The target was the IIB subunit of a lactose/cellobiose-specific phosphotransferase system from Clostridium. Its site comprised a helix face, an adjoining loop and strand, and a neighbouring loop. The binder was a nanobody, numbered here sequentially along its chain.

Target sequence: MKIVLVCLNGMSTGDLVNKMNKISIEKNLDLDITGVGYTDIVKEIDGASVILLGPQVKHYIRKVREMAEPKEIPVQIIDHITYGMRNADKVIDLALNIAKK

Starting nanobody: QVQLQESGGGLVQAGGSLRLSCAAAGRVSEIYWMGWFRQAPGKEREFVGTMMRKNGVTYYADSVKGRFIISRDNAKNTVYLQMNSLKPEDTAVYYCAARLKASREKPRNTYWGQGTQVTVSS

The two are predicted to dock like this:
């Protein structure tokens, strides 16, 4: 399952992406987690099962859904508390709950 | 499909070092991460460490951090596990593992090698 995390720029999600990848590997989950900036979404959208927006880019949700809806990819915003705490477990749970099956 | 071949296991005294190798063949361009797990007798398989294919970022279990080092040779599609300052508690069968990038066309599972025995004597 491919999870695309969108942030203000691709480098700002590195810590959260790293924590999510570590959990996925340790628990033997079938997850591919990639962090991108808004302008690079088109490079990673193909094959994505879910797109998650960080709170700093929540204003792009309509435009992101326009790209994702023809491909039937769900899009959701990560709440400010979960994102700010880098709560990788909760972000994985969110992704698994809404991902296209 | 990915085929994994481990080598380098053996018997070593405590405080010693070993280097394991894992060569990958098949759909190697699709690999998302490669890494190492281990299983001691009577215990569950546990995470040792991994390396992300794209950027080379490594993750380690706390029990091996600072003693074990993962490296790679991309030309040979091989990852290595350098095990230093070995303890009897490191005695286990070590498995190479790889996971492919996610795809909608086919389910992606973790691929496992056959395992190589590492025995650390006191």
């Amino acid at each position: 399952m491919k999870i695309v995390l969108v942030c203000l720029n691709g480098m700002s999600t590195g810590d959260l992406v790293n924590k999510m990848n570590k959990i996925s590997i340790e628990k033997n989950l079938d997850l591919d987690i990639t962090g991108v900036g808004y302008t690079d979404i088109v490079k990673e959208i193909d094959g994505a099962s879910v797109i998650l927006l960080g709170p700093q880019v929540k204003h792009y949700i309509r435009k992101v859904r326009e790209m994702a809806e023809p491909k039937e990819i769900p899009v959701q915003i990560i709440d400010h508390i979960t994102y700010g705490m880098r709560n990788a477990d909760k972000v994985i749970d969110l992704a698994l709950n809404i991902a296209k099956k | 499909q990915v085929q994994l071949q481990e080598s380098g296991g053996g018997l070593v005294q405590a405080g010693g070092s070993l280097r394991l190798s894992c060569a990958a063949a098949g759909r190697v361009s699709e690999i998302y991460w490669m890494g190492w797990f281990r299983q001691a007798p009577g215990k569950e398989r546990e995470f040792v460490g991994t390396m992300m294919r794209k950027n080379g970022v490594t993750y380690y279990a706390d029990s091996v951090k600072g003693r074990f080092i993962i490296s790679r040779d991309n030309a040979k599609n091989t990852v290595y596990l350098q095990m230093n300052s070995l303890k009897p508690e490191d005695t286990a069968v070590y498995y190479c593992a790889a996971r492919l990038k996610a795809s909608r066309e086919k389910p992606r599972n973790t691929y496992w090698g056959q395992g190589t025995q590492v025995t650390v004597s006191s």

All structures and outcomes below were predicted by computation, and none was tested experimentally.

Initially, the binder's Trp33, Phe47, Thr50 and Tyr59 gathered around the target's helical Ile25, while CDR3 reached its acidic Asp30 and Asp32. Each trial edited the best design so far, called the parent sequence, and was compared with it.

## Trial 1: Two CDR2 positions

T50V+Y59W seemed, in the prediction, to hurt binding. The binder's Thr50 had touched target Ile25, while Tyr59 lay along the helix and hydrogen-bonded to target Asn18. Both hydroxyls were removed, but the variant could not be placed reliably, leaving the cause open. The parent sequence stayed.

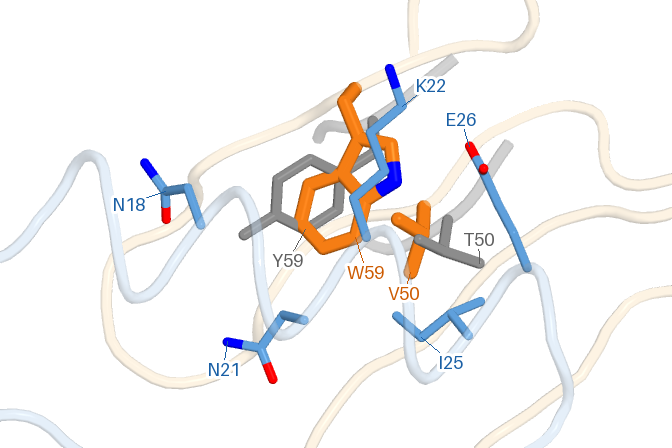
Y59W and T50V near target Asn18, Lys22 and Ile25, with old side chains gray, new ones orange and target residues blue. Here and below, any dashes link polar atoms that lie close in one sampled model; only those that persist from model to model count as bonds in the text.

## Trial 2: CDR1 and CDR3

I31L+Y32R+R99A was expected to raise affinity, and became the parent sequence. The binder's Arg32 kept tyrosine's hydrogen bond to target Asn21, bonded to the backbone of target Leu31 instead of Ile33, and added a salt bridge to target Asp32. Binder position 31 made no lasting contact before or after.

Ala99 gave up arginine's bonds to target Asn28, Leu29 and Asp30. The binder shifted, its Asn109 and Thr110 now hydrogen-bonding to Asp30 while its Tyr59 left Asn18 and Asn21. The new charge pair plausibly helped, though no edit was isolated.

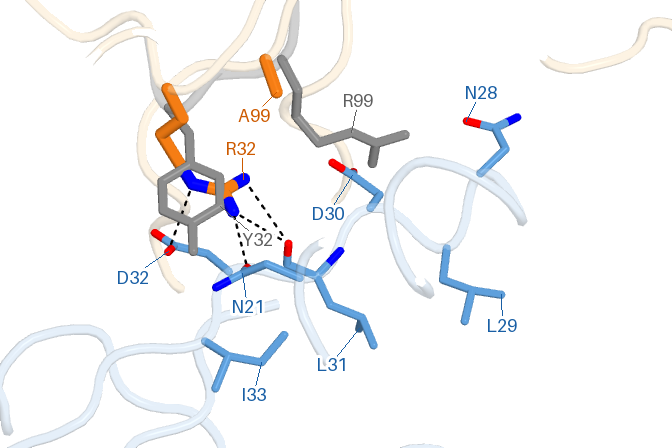
Y32R and R99A beside target Asn21, Asp30 and Asp32.

## Trial 3: Arg32 and Pro107

R32Y+P107E probably made a much worse binder and was dropped. No dependable pose emerged. Tyrosine could not keep the salt bridge to target Asp32, and glutamate put negative charge in CDR3 near target Asp30, which proline had grazed.

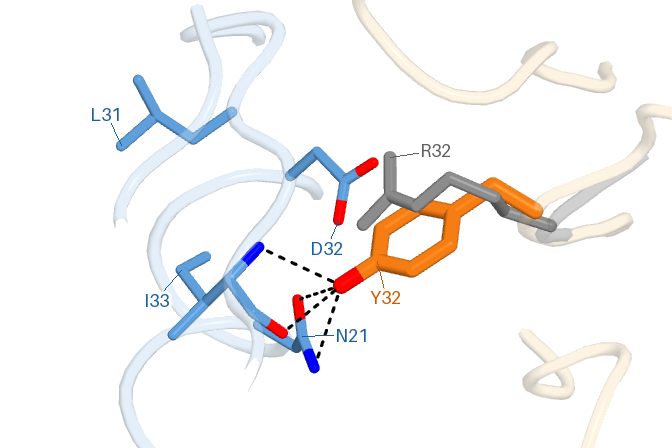
R32Y beside target Asn21, Leu31 and Asp32.

## Trial 4: Ala102 and Pro107

After A102S+P107E, the binder was predicted to bind more loosely, so the parent sequence stood. Its Ser102 kept alanine's backbone hydrogen bond to target Asp32 but lost contact with target Lys2. Glu107 only brushed target Asp30, yet the binder's Thr110 lost its backbone bond there, perhaps through charge repulsion displacing the loop.

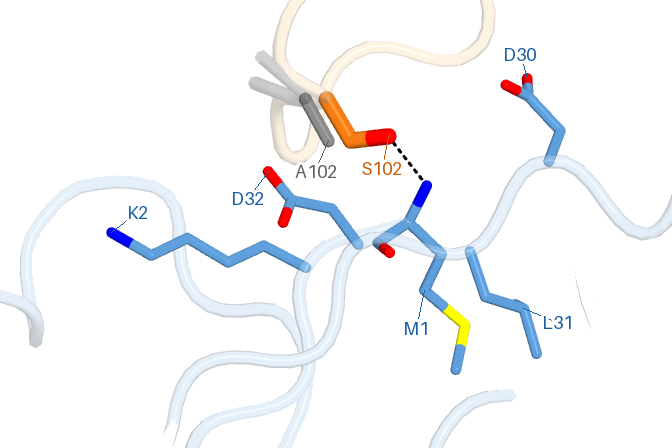
A102S near target Met1, Lys2 and Asp32.

## Trial 5: CDR2 and Thr110

Modeling suggested that M52Y+Y59W+T110S cost much affinity, and it was discarded. The binder's Met52 had rested on target Ile25, Tyr59 on Lys22, and Thr110 had bonded to Asp30. Two larger rings may have crowded the helix, but no trustworthy pose was available to check.

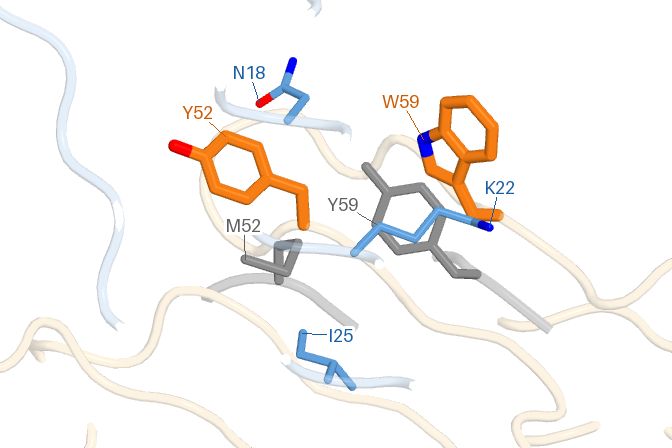
Y59W and M52Y near target Lys22 and Ile25.

## Trial 6: Arg32 and Asn109

R32L+N109R appeared to hurt predicted binding badly and was set aside. Leucine could not reproduce arginine's polar bonds to target Asn21, Leu31 and Asp32. The binder's Asn109 had reached target Asp30 through a backbone bond, and with the pose uncertain, arginine's effect there was unknown.

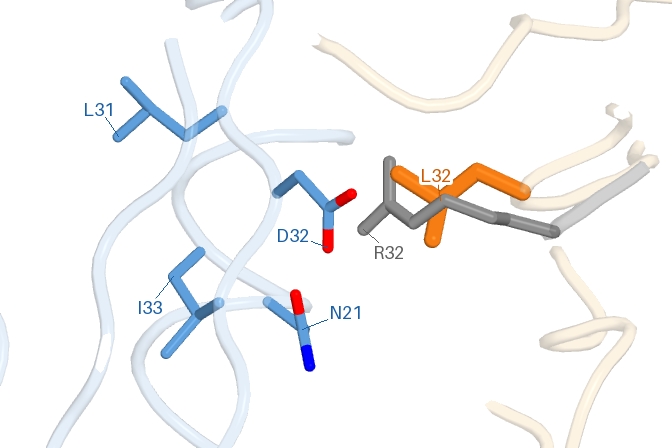
R32L beside target Asn21, Leu31 and Asp32.

## Trial 7: Tyr59 and Pro107

Y59W+P107M was expected to raise affinity, and both edits were carried forward. The binder's Tyr59 had touched only target Lys22; tryptophan also covered Ile25 and hydrogen-bonded to Glu26. Met107, like proline, merely grazed target Asp30. The broader ring was the likelier contributor, although its earlier appearances, with other edits, had fared poorly.

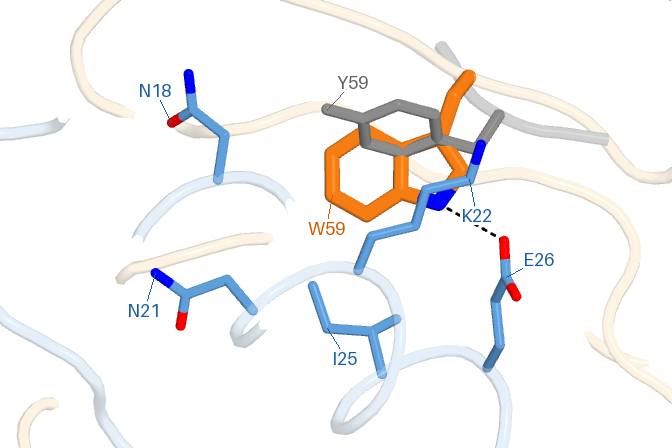
Y59W against target Lys22, Ile25 and Glu26.

## Trial 8: Arg32 and CDR2

R32G+T50I+W59I probably gave a far weaker binder and was not kept. No reliable placement was found. Glycine removed the side chain that paired with target Asp32, while the isoleucines replaced a small polar residue and a broad ring beside target Ile25.

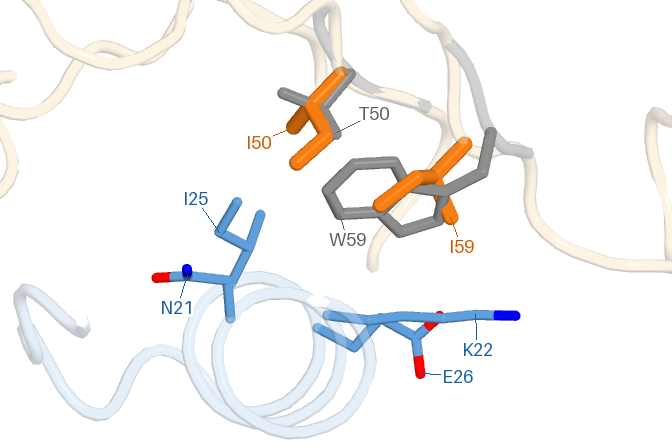
W59I and T50I near target Lys22 and Ile25, overlaid on the parent sequence's pose.

## Trial 9: Two tryptophans and Ala102

After W33L+W59Y+A102D, modelled binding was much looser, and the parent sequence remained. Both binder tryptophans had contacted target Ile25, and both were made smaller. Aspartate also brought like charge beside target Asp32. Any of these could have mattered, as the pose was unresolved.

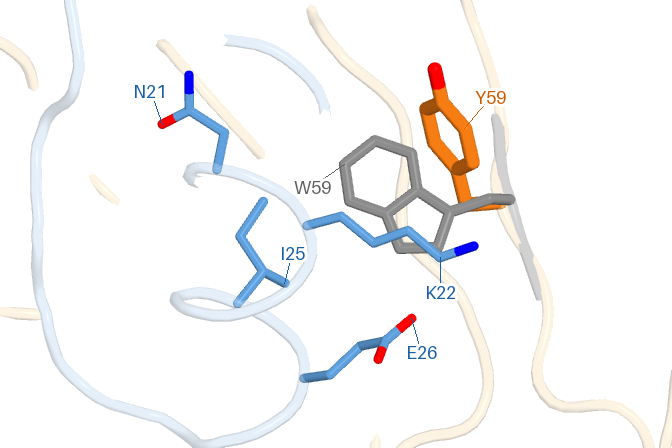
W59Y near target Ile25 and Glu26, overlaid on the parent sequence's pose.

## Trial 10: Three CDR3 positions

Modeling indicated a large loss of affinity upon K101L+A102G+T110R, which was rejected. The binder's Lys101 had grazed target Asp32, Ala102 had bonded to it, and Thr110 had held Asp30 by two hydrogen bonds. Arginine may have fitted that spot poorly despite its complementary charge, though no credible pose confirmed this.

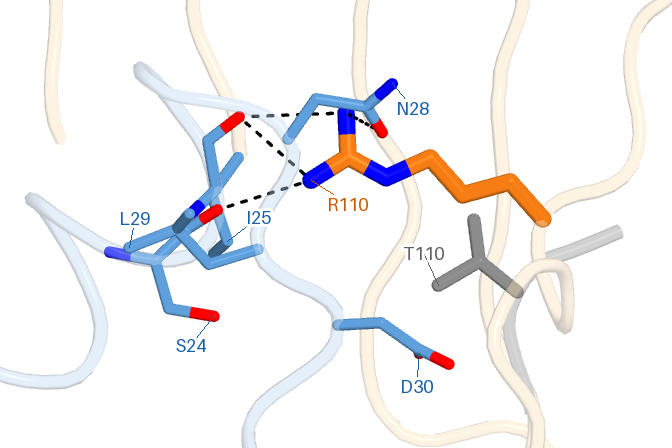
T110R near target Asn28 and Asp30.

## Trial 11: Trp59 and Lys106

W59Y+K106I seemed to hurt computed binding severely and was dropped. The binder's Tyr59 kept target Lys22 but lost Ile25 and Glu26. The pose shifted, and binder Trp112 left target Asn28. Position 106 had no steady contact either way, pointing to the smaller ring, although an indirect effect on CDR3 remained possible.

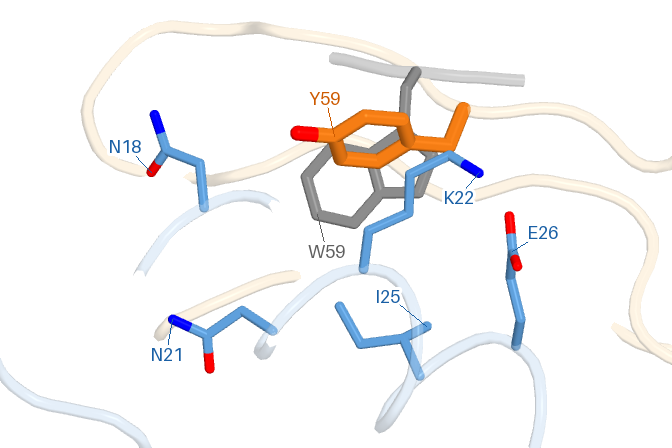
W59Y beside target Lys22, Ile25 and Glu26.

## Trial 12: Trp59 and Thr110

W59Y+T110H was expected to lower affinity sharply and was discarded. It shrank the ring over the target's helix and replaced the hydroxyl-bearing residue at target Asp30 with a bulkier one. Without a dependable structure, the effects could not be separated.

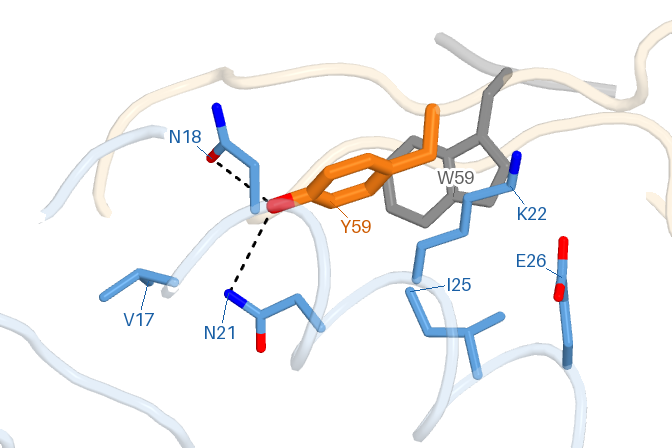
W59Y near target Asn21, Lys22 and Ile25.

## Trial 13: All three CDRs

R32L+T50I+R104K probably produced a much poorer binder, with no settled pose, so the parent sequence stayed. Lysine preserved the charge of the binder's Arg104, which only skimmed target Gly47. Losing the salt bridge to target Asp32 or adding bulk beside Ile25 seemed likelier causes.

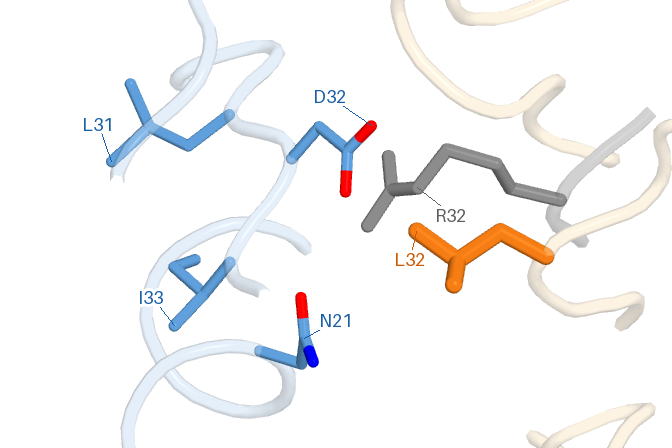
R32L near target Asn21 and Asp32.

## Trial 14: Trp33 and Ser103

After W33Y+S103T, the binder was predicted to bind far more loosely, and neither edit was kept. Its Trp33 had leaned on target Ile25, whereas Ser103 hardly reached target Gly47. The pose was uncertain, but tyrosine may have covered that hydrophobic patch less well.

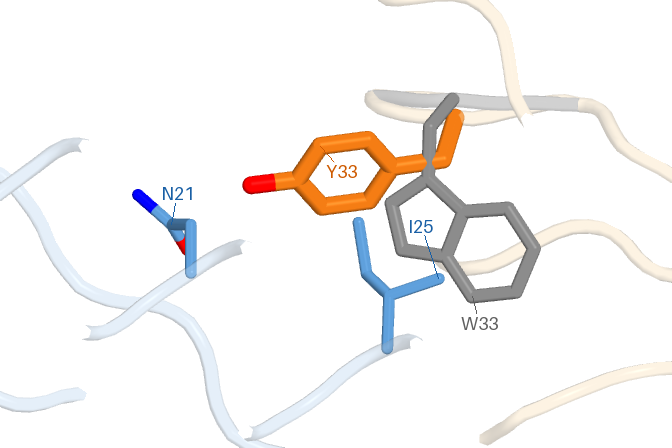
W33Y near target Asn21 and Ile25, overlaid on the parent sequence's pose.

## Trial 15: Val57 and Ala102

Modeling suggested that the binder lost affinity upon V57I+A102N, so the parent sequence held. Its Asn102 retained alanine's contacts with target Met1, Lys2 and Asp32, and Ile57 newly brushed target Asn18. Binder Trp59 gained Asn18 and Asn21 but lost its Glu26 bond, and Trp112 left Asn28. These mixed changes did not clearly explain the decline.

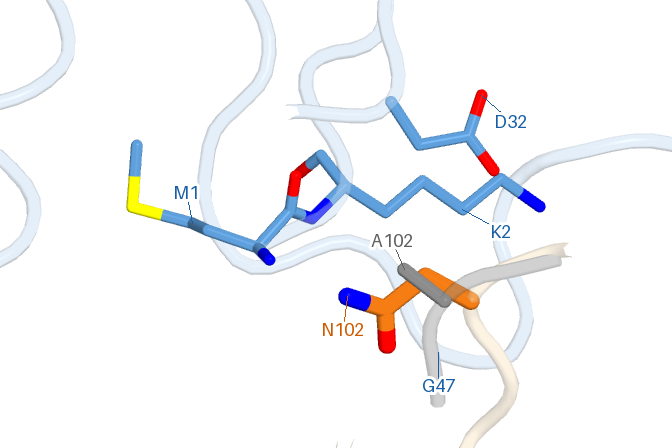
A102N beside target Met1, Lys2 and Asp32.

## Trial 16: Thr50 and CDR3

T50S+A102G+S103H seemed to help predicted binding and became the parent sequence. The binder's Gly102 shed its packing contacts but kept the backbone bond to target Asp32. His103 settled against target Gly47, and binder Arg104 gained a backbone-to-backbone bond there, suggesting that glycine's flexibility and histidine's reach seated the loop better.

Ser50 eased away from target Ile25, while binder Trp59 traded its Glu26 bond for contact with Asn18 and Asn21. The credit belonged to the combination.

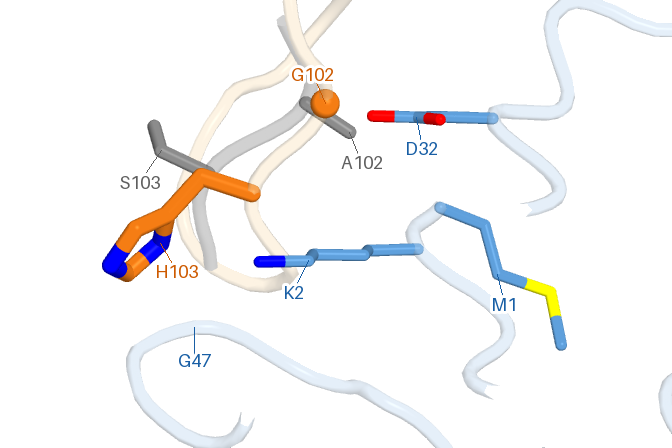
A102G and S103H near target Asp32 and Gly47.

## Trial 17: Two arginines

R32S+R104M was expected to reduce affinity greatly and was dropped. The binder's Arg104 had lain along target Gly47 to Ser49 and hydrogen-bonded to the backbone of Lys71 and Glu72. Methionine lacked those donors, and serine could not form Arg32's salt bridge. No convincing pose was obtained.

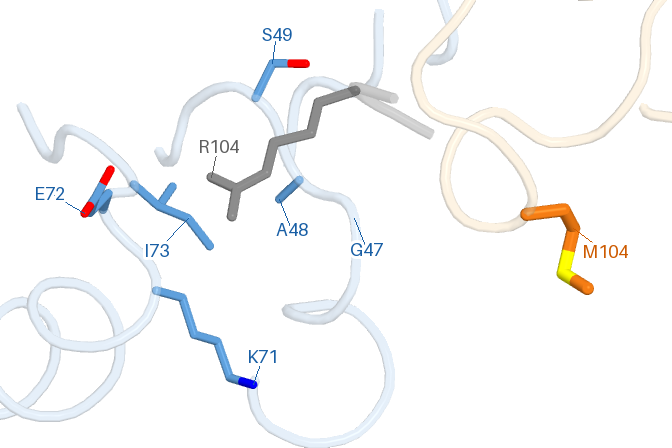
R104M near target Gly47, Lys71 and Glu72, overlaid on the parent sequence's pose.

## Trial 18: Arg32, Trp59 and His103

R32T+W59T+H103Q probably made a far worse binder and was not retained. It removed the charge facing target Asp32 and the rings resting on the target's helix and Gly47. The variant could not be positioned reliably, so the loss could not be apportioned.

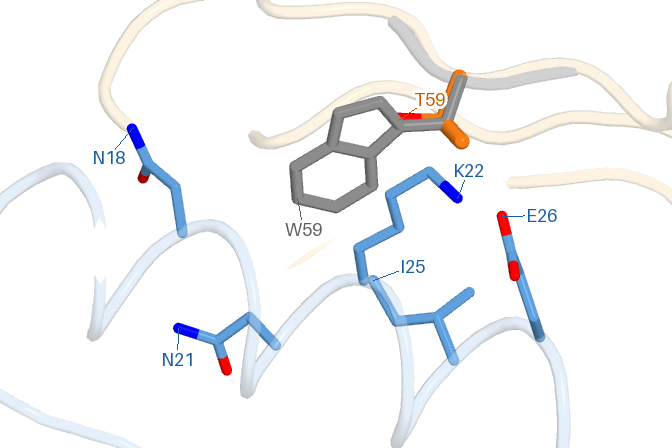
W59T near target Asn18, Lys22 and Ile25, overlaid on the parent sequence's pose.

## The resulting design

The best design came from trial 16 and carried I31L+Y32R+T50S+Y59W+R99A+A102G+S103H+P107M. It was predicted to bind far better than the start, with moderate confidence in its interface.

Final nanobody: QVQLQESGGGLVQAGGSLRLSCAAAGRVSELRWMGWFRQAPGKEREFVGSMMRKNGVTWYADSVKGRFIISRDNAKNTVYLQMNSLKPEDTAVYYCAAALKGHREKMRNTYWGQGTQVTVSS

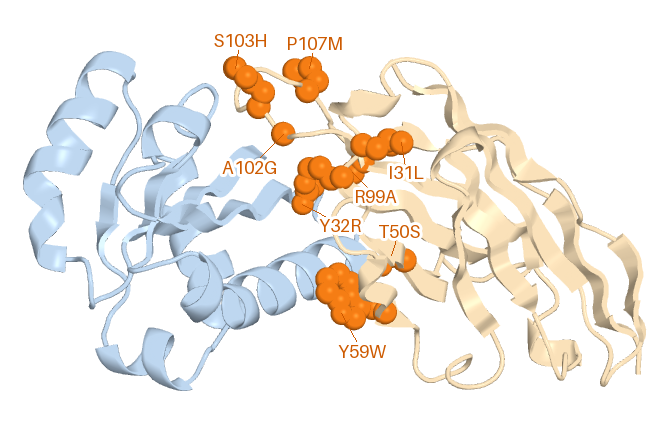
The whole final complex, with the target pale blue, the binder pale orange and side chains differing from the start as orange spheres.

## What the target wanted

On the target's helix, the predictions favored broad aromatics around Ile25: binder Trp33, Phe47 and Trp59, with a small polar residue at 50. At the acidic loop and strand, they favored binder Arg32 pairing with target Asp32, and Asn109 and Thr110 hydrogen-bonding to target Asp30. In CDR3, they favored flexible Gly102 followed by His103 and Arg104 against the target's Gly47 loop.

They disfavored replacing binder Arg32, shrinking either of those tryptophans, placing branched hydrophobic residues at 50, adding bulk at 110, or putting acids at 102 or 107. Because edits always came in groups, each preference remained an inference.